Client: The target is the AexT chaperone from Vibrio. The surface the binder covers is built from helical stretches, one strand and a run of loops, and it mixes greasy side chains with acidic ones. Here are the two starting sequences.
Target: MQPNKEFVSAIENLHLLLSINQPLKVDEVVSFLLDGQEINITEYPVGKLLMFANLPKEFSPTAEVFSQQNMFSQSATKPVLGKDEKTQSWVLWSRSDINHADAISLEEQLTSIIETLDQIWLKESTTFDGIQISDSDKYLIV
Starting binder, a 78-residue minibinder: PTILYFYGQNRLLRIDVDDRTDEATVYRFPRLGGVSSTRPVRNLTNASPDAVRRVFVEVLGFTEYDTEAEAKAARDAA

The predicted pose of the binder on its target:
Amino acid sequence: MQPNKEFVSAIENLHLLLSINQPLKVDEVVSFLLDGQEINITEYPVGKLLMFANLPKEFSPTAEVFSQQNMFSQSATKPVLGKDEKTQSWVLWSRSDINHADAISLEEQLTSIIETLDQIWLKESTTFDGIQISDSDKYLIV
Amino acid sequence: PTILYFYGQNRLLRIDVDDRTDEATVYRFPRLGGVSSTRPVRNLTNASPDAVRRVFVEVLGFTEYDTEAEAKAARDAA
């Protein structure tokens, strides 16, 4: 299936905006490698722009992380966690309206994915034996 | 505040620790669109500078650098 012209144009402009050295190949799914993290972008379903990233194979969210990440938000593009049953791996994804997609909106959506991955990673990494570095409730409320 | 710089696990981090409260703010230096450290990733508690170093260096395998420039150079060499 040929990619939507608006999708192709938005992806090309995003690639220029980010100054990515990786050559751009615009297929049905476009992938960027950003600081060792692969981010995938596609139109799915028709009329919607889906960004998604696979979490590490070993990752499994706690019930608390899953519930908090998947709560509704005033941000329509807040990423959510889902398990891909075919691969048995977790995916962080965000969906937006392709008719409003441009380089700036795509960068914002992409940044939200990256920031969420880092927040999940940090939360999972910083509670440790005997000396606890833990999340601040104040930051999450704000 | 004490400012710490780390690189590891494909992440370049700045961690700003308030020595009075042992609360810290973690920033990632993103490659996207330019401005590093402007969006905090997380706030941490019980995060004295010594605790941060123990966790990130000894447990998570990060390398600490004295300056932002040194940490960026290490990322770019990796």
Which target residues matter most, and what kind of evidence is this?

Consultant: The greasy part includes the target's Leu17, Leu18, Leu34, Ile114, Trp121, Leu122, Phe128, Ile131 and Ile133. The acidic part includes Asp35, Glu115, Asp118 and Asp129. Every structure and every outcome discussed here is a computed prediction, and nothing has been measured. For the starting binder, the prediction does not settle on a way of sitting against the target. It serves as the first parent.

Client: Begin with Arg11Ala, in the binder's second strand. It swaps a long, positively charged side chain for a very small one.

Consultant: This variant ranks worse, so the starting binder remains the parent. Neither version has a dependable predicted placement, so there are no contacts to compare. The loss of a positive charge facing an acidic surface may matter, but that is only a guess from chemistry.

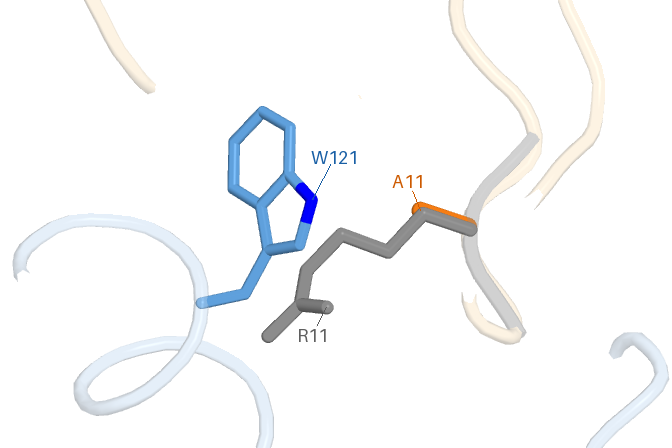
Arg11Ala beside the target's Trp121, with the old side chain in gray, the new one in orange and the target's residues in blue. Dashes in these pictures mark polar contacts in a single prediction; the description keeps to bonds found in a majority of the models.

Client: Next is Val55Asn, in the binder's first helix, where a greasy side chain becomes a polar one of similar size.

Consultant: It ranks better and becomes the new parent. With Val55 the placement is unsettled. With Asn55 a pose emerges in which this side chain lies against the target's Phe128 and Ile131 and hydrogen-bonds to the backbone of Asp129. A likely reason is that asparagine can make that hydrogen bond and valine's side chain cannot.

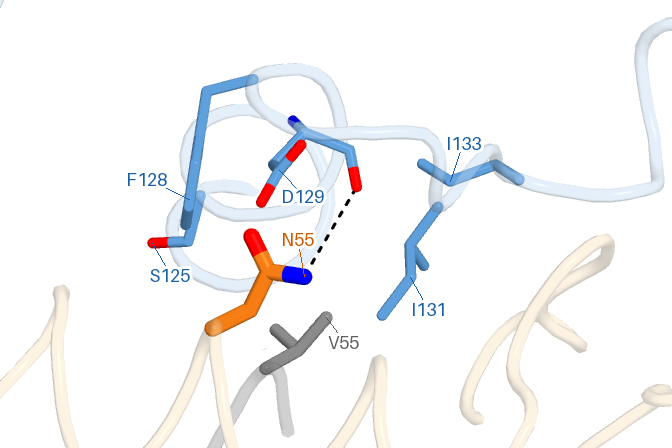
Val55Asn beside the target's Phe128, Asp129 and Ile131.

Client: At the same helix position, what about Asn55Glu, which is longer and negatively charged?

Consultant: The two rank about level, so the parent keeps Asn55. Glu55 still touches the target's Phe128 and Ile131 and adds Thr126, but the hydrogen bond to Asp129's backbone disappears. The binder's Ala47 also loses its contact with Ile131. The gain and the losses may roughly cancel.

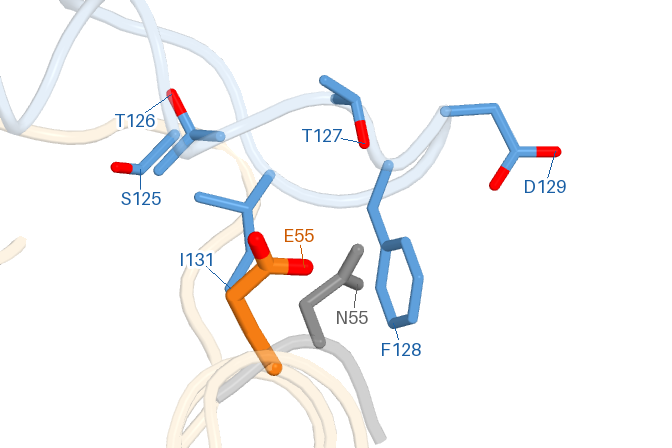
Asn55Glu beside the target's Thr126, Phe128, Asp129 and Ile131.

Client: Now three edits together: Gln9Trp and Asn10Arg in a loop, and Pro30Asn in the third strand.

Consultant: The triple variant comes out behind in the prediction, and the parent stands. In the parent, Gln9 hydrogen-bonds to the target's Trp121, Asn10 sits against Asp35, and Pro30 only grazes Asp35. In the variant the placement is no longer dependable, so none of these contacts can be counted on. Which edit is responsible cannot be told from this variant.

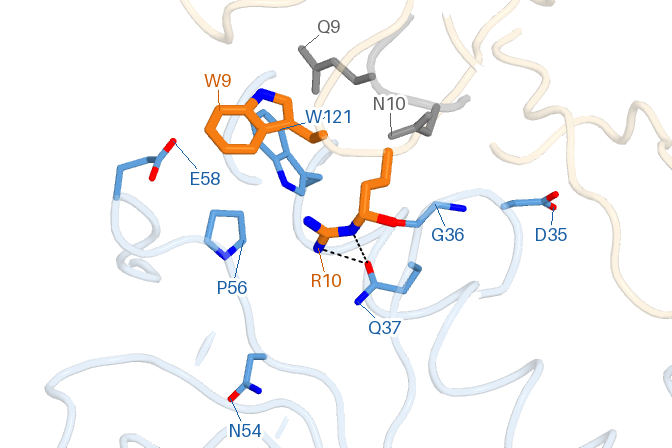
Gln9Trp and Asn10Arg beside the target's Asp35, Gly36 and Trp121.

Client: Then Arg42Asn, in the fourth strand, which trades a long positive side chain for a shorter neutral one.

Consultant: This one ranks better and is carried forward as the parent. Arg42 touches the target's Ile133 but sits close to Lys123, another positive charge. Asn42 keeps the Ile133 contact without the matching charge, and relief from that repulsion probably helps. Elsewhere, the binder's Leu44 now meets Leu122 and Arg54 meets Phe128, while Ala47 loses Ile131.

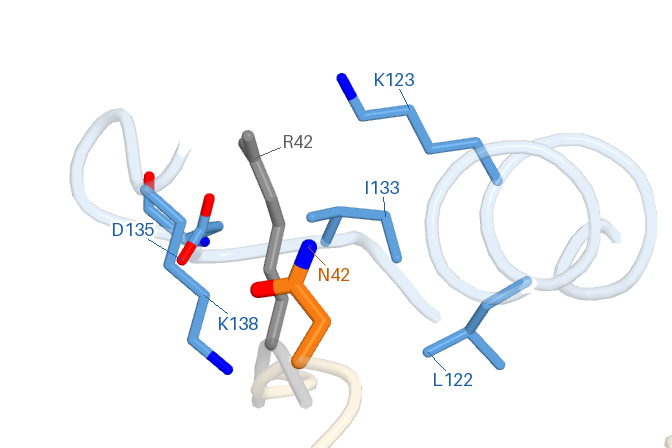
Arg42Asn beside the target's Leu122, Lys123 and Ile133.

Client: Ala51Met puts a much bigger greasy side chain in the first helix.

Consultant: It ranks worse, and Ala51 stays. Ala51 touches the target's Ile131, and Met51 touches both Ile131 and Gly130, so the local contact actually grows. The cost shows up elsewhere: the binder's Leu13 loses Trp121, and both Val26 and Leu44 lose Leu122. The extra bulk may be disturbing the fit of the strands.

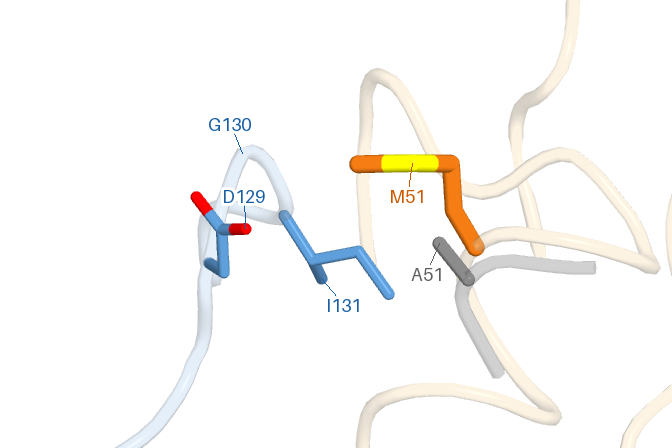
Ala51Met beside the target's Asp129, Gly130 and Ile131.

Client: Another set of three: Gln9Met and Asn10Arg in the loop, with Arg28Asp in the third strand.

Consultant: The variant ranks far worse, and the parent is unchanged. The parent has Gln9 bonded to the target's Trp121, Asn10 against Asp35, and Arg28 in salt bridges with Asp35 and Asp118. The variant has no dependable placement. Aspartate at position 28 would set a negative charge before two others, which plausibly hurts, but the three edits are not separated.

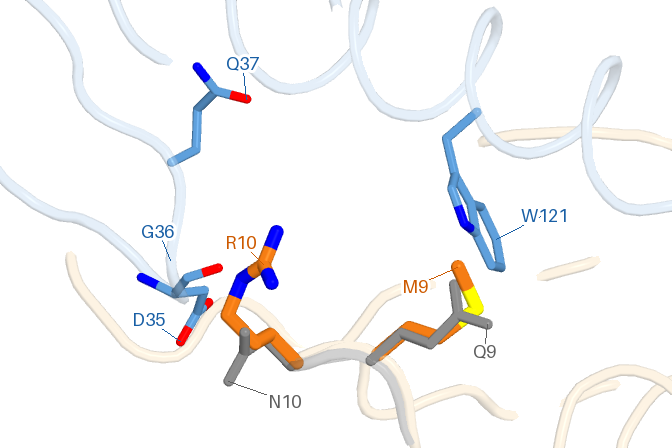
Gln9Met and Asn10Arg beside the target's Asp35 and Trp121, with the variant laid onto the earlier design's pose.

Client: Back to position 42 in the fourth strand, this time with Asn42Tyr, a large aromatic side chain.

Consultant: It falls far behind in the prediction, so Asn42 stays. The parent's Asn42 rests against the target's Ile133, and with Tyr42 the predicted placement is lost. Tyrosine's size is the likeliest problem, since there may be little room for it here.

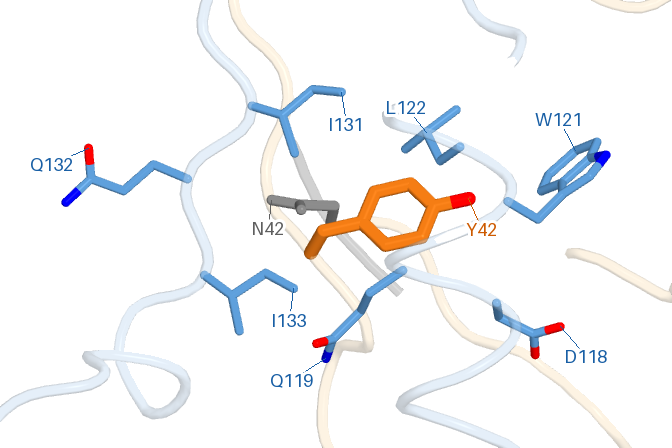
Asn42Tyr beside the target's Leu122, Ile131 and Ile133.

Client: Leu60Arg, near the end of the first helix, turns a greasy side chain into a charged one.

Consultant: That ranks far worse, and the parent keeps Leu60. There, the leucine touches the target's Ser125. With Arg60 no reliable pose remains. A charged side chain probably suits this spot poorly, where a greasy one is accommodated.

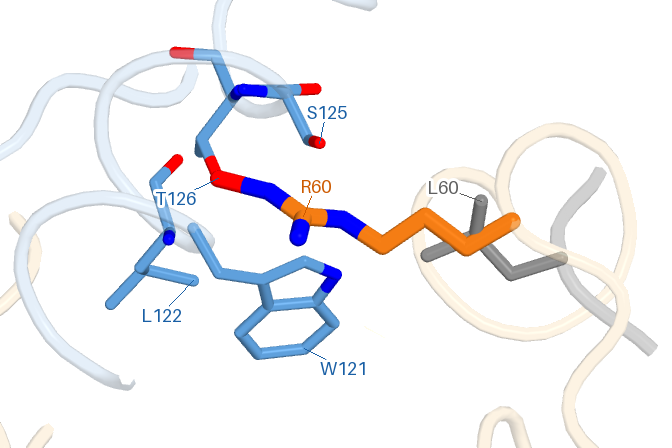
Leu60Arg beside the target's Trp121, Leu122 and Ser125.

Client: One residue earlier in that helix, Val59Lys also introduces a positive charge.

Consultant: This variant ranks better and becomes the parent. Both Val59 and Lys59 lie against the target's Phe128. Meanwhile the binder's Arg31 loses its contact with Asp35, and Arg54 loses Phe128. These changes don't explain the gain.

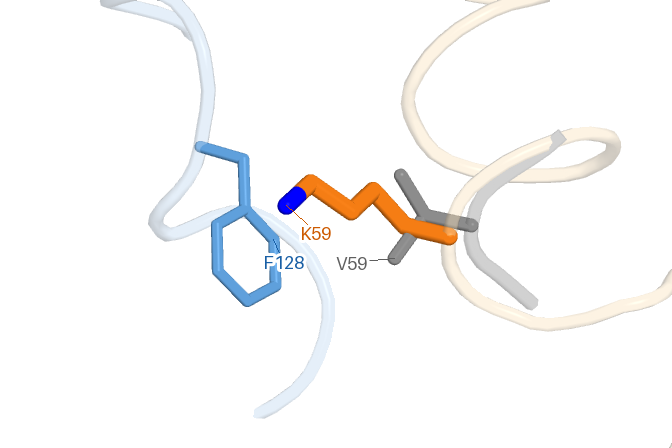
Val59Lys beside the target's Phe128.

Client: Three edits again: Gly34Ala in a loop, plus Phe56Leu and Leu60Ala in the first helix.

Consultant: Together they rank far worse, and the parent holds. Gly34 makes only slight contact with the target's Leu17, Leu18 and Glu107. Phe56 does more, lying against Trp121, Leu122 and Thr126, and Leu60 touches Ser125. The variant's placement is unsettled. Shrinking two greasy side chains may well weaken the predicted grip, though the blame cannot be divided among the edits.

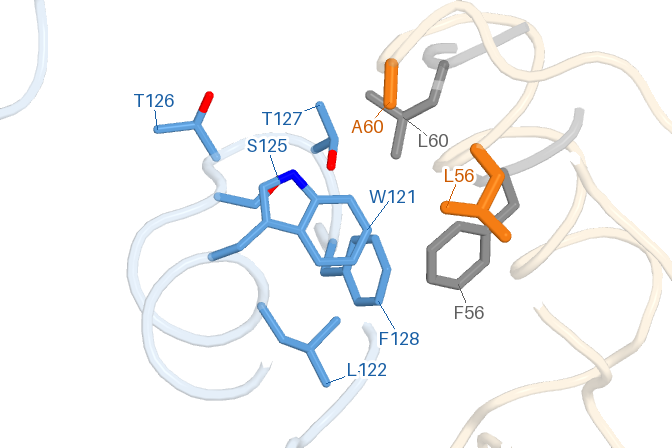
Phe56Leu and Leu60Ala beside the target's Trp121, Leu122, Ser125 and Phe128.

Client: Take that loop glycine alone, as Gly34Glu.

Consultant: It ranks worse, so the glycine stays. Glu34 does reach the target's Leu34, but it brings a negative charge close to Asp35, and the binder's own Leu32 loses its contact with the target's Leu34. Repulsion between the two acids is a reasonable explanation.

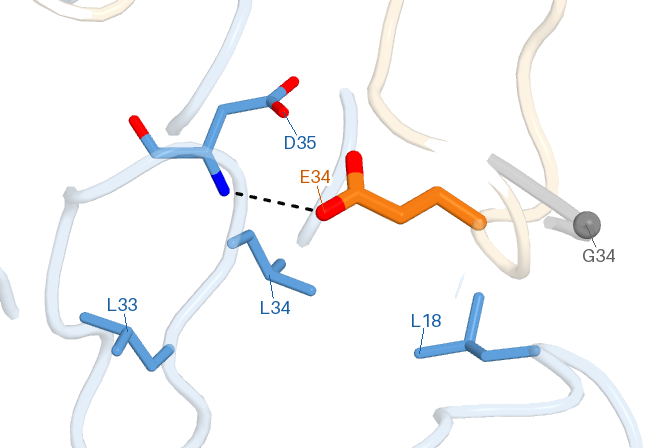
Gly34Glu beside the target's Leu18, Leu34 and Asp35, with the old binder laid onto the new pose.

Client: In the third strand, Pro30Arg replaces a compact, uncharged residue with a long, positive one.

Consultant: The variant comes out ahead in the prediction and is the new parent. Pro30 hardly meets the target's Asp35, whereas Arg30 forms salt bridges with Asp35 and Asp118 and lies against Ile114. The binder's Asn10 also gains contact with Gly36. Some bonds are given up: Arg11 loses Asp118, and Arg28 loses Asp35. Even so, a positive charge facing this acidic patch is the probable benefit.

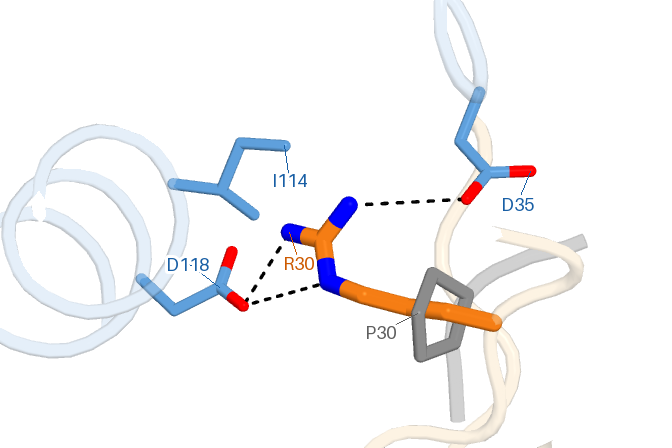
Pro30Arg beside the target's Asp35, Ile114 and Asp118.

Client: Gln9 has so far changed only in company. What of Gln9Ala by itself?

Consultant: It ranks far worse, and the parent retains Gln9. The glutamine hydrogen-bonds to the target's Trp121, while Ala9 has no lasting contact with the target. Alanine's side chain cannot replace that bond, which probably accounts for much of the drop.

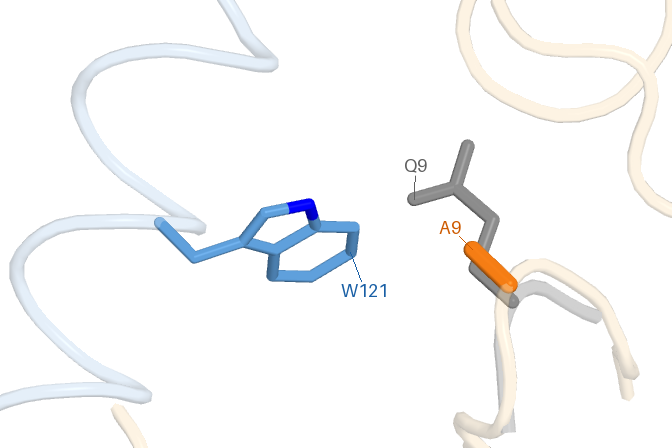
Gln9Ala beside the target's Trp121.

Client: Now Leu12Ala in the second strand, Phe29Leu in the third and Pro40Tyr in the fourth, all at once.

Consultant: The trio ranks better, and all three edits pass into the parent. None of the original residues holds a steady contact with the target. Afterwards Ala12 still has none, Leu29 just reaches Asp35, and Tyr40 just reaches Ser136. The larger changes are among the binder's arginines: Arg11 regains its salt bridge with Asp118, Arg28 regains Asp35, and Arg30 moves from Asp118 to Glu115, leaving Ile114. Spreading the positive charges over more acids may help, but no single edit can claim the gain.

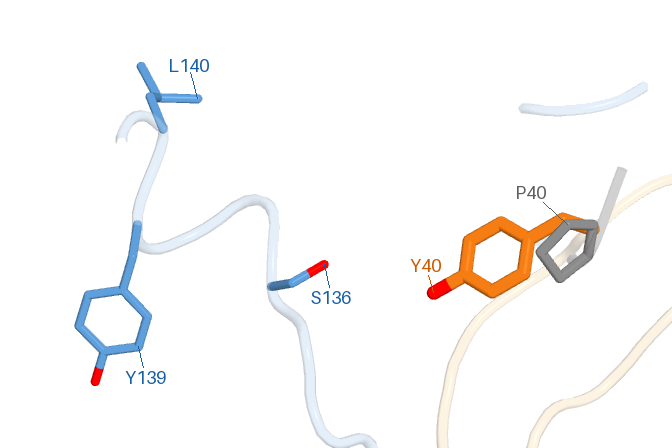
Pro40Tyr beside the target's Ser136, Tyr139 and Leu140.

Client: Another trio: Arg28Ser in the third strand, Val41Ala in the fourth and Phe56Leu in the first helix.

Consultant: This variant ranks far worse, and the parent stays. Arg28 has salt bridges with the target's Asp35 and Asp118, and Ser28 keeps only a hydrogen bond and contact with Asp118. Val41 lies against Asp118, Gln119 and Leu122, but Ala41 only skims Gln119. Phe56 covers Trp121 and Leu122, and Leu56 has just a light touch on Trp121. Arg30 picks up Asp35 and Asp118 again, which evidently does not compensate. Lost charge and lost greasy contact probably both contribute, in unknown shares.

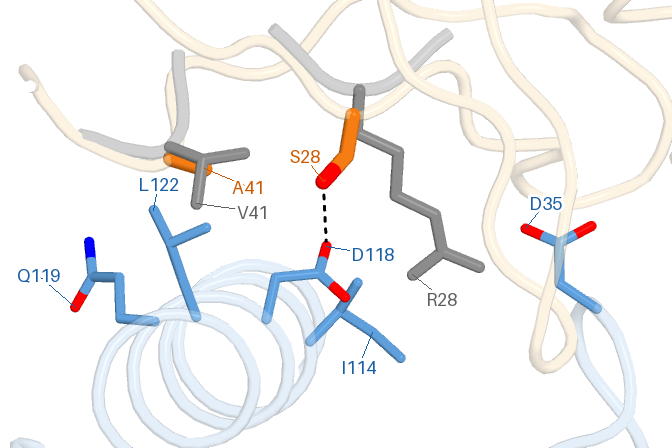
Arg28Ser and Val41Ala beside the target's Asp35, Asp118, Gln119 and Leu122.

Client: And Arg30His, in the third strand?

Consultant: It ranks worse, so Arg30 remains. Arg30 has a salt bridge with the target's Glu115; His30 gives that up and lies against Ile114 instead. Arg31 gains a salt bridge with Asp35 and Arg39 touches Thr111, but Asn10 loses Gly36. Histidine is usually less positively charged than arginine, which may be why it serves this acidic patch less well.

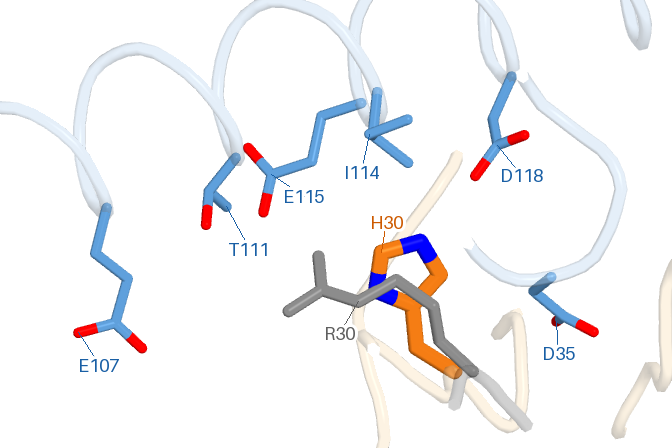
Arg30His beside the target's Asp35, Ile114 and Glu115.

Client: Which design finishes on top?

Consultant: The parent that entered that last comparison, carrying Leu12Ala, Phe29Leu, Pro30Arg, Pro40Tyr, Arg42Asn, Val55Asn and Val59Lys. It ranks far better than the starting binder, and its predicted placement is confident.
Final design: PTILYFYGQNRALRIDVDDRTDEATVYRLRRLGGVSSTRYVNNLTNASPDAVRRNFVEKLGFTEYDTEAEAKAARDAA

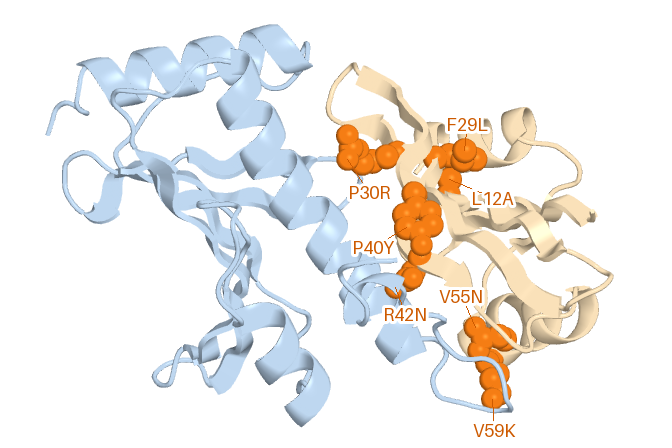
The whole final complex, with the target in pale blue, the binder in pale orange and the side chains that differ from the start as orange spheres.

Client: So what does this target want from a binder?

Consultant: The predictions favor positive charge on the strands that face the target's acids. In the final model Arg11 pairs with Asp118, Arg28 with Asp35 and Asp118, and Arg30 and Arg39 with Glu115. At position 30, arginine ranks ahead of both proline and histidine. Replacing Arg28 hurts in two combinations, though never tested alone.

They also favor greasy side chains around Trp121 and Leu122. Leu13, Val26, Val41, Leu44 and Phe56 fill that role. Leu60 should stay greasy, since arginine there ranks far worse. The case for Phe56 and Val41 is softer, because their smaller replacements came only with other edits.

Polar side chains have their own places. Gln9 is worth keeping for its bond to Trp121. Asn55 ranks ahead of valine and level with glutamate, and Asn42 beats both arginine and tyrosine. Lys59 ranks ahead of valine, and the final model shows it in a salt bridge with Asp129.

What to avoid is negative charge near Asp35, as at position 34, positive charge near Lys123, and added bulk at positions 42 and 51. The roles of Ala12, Leu29 and Tyr40 remain open, because they were only changed together.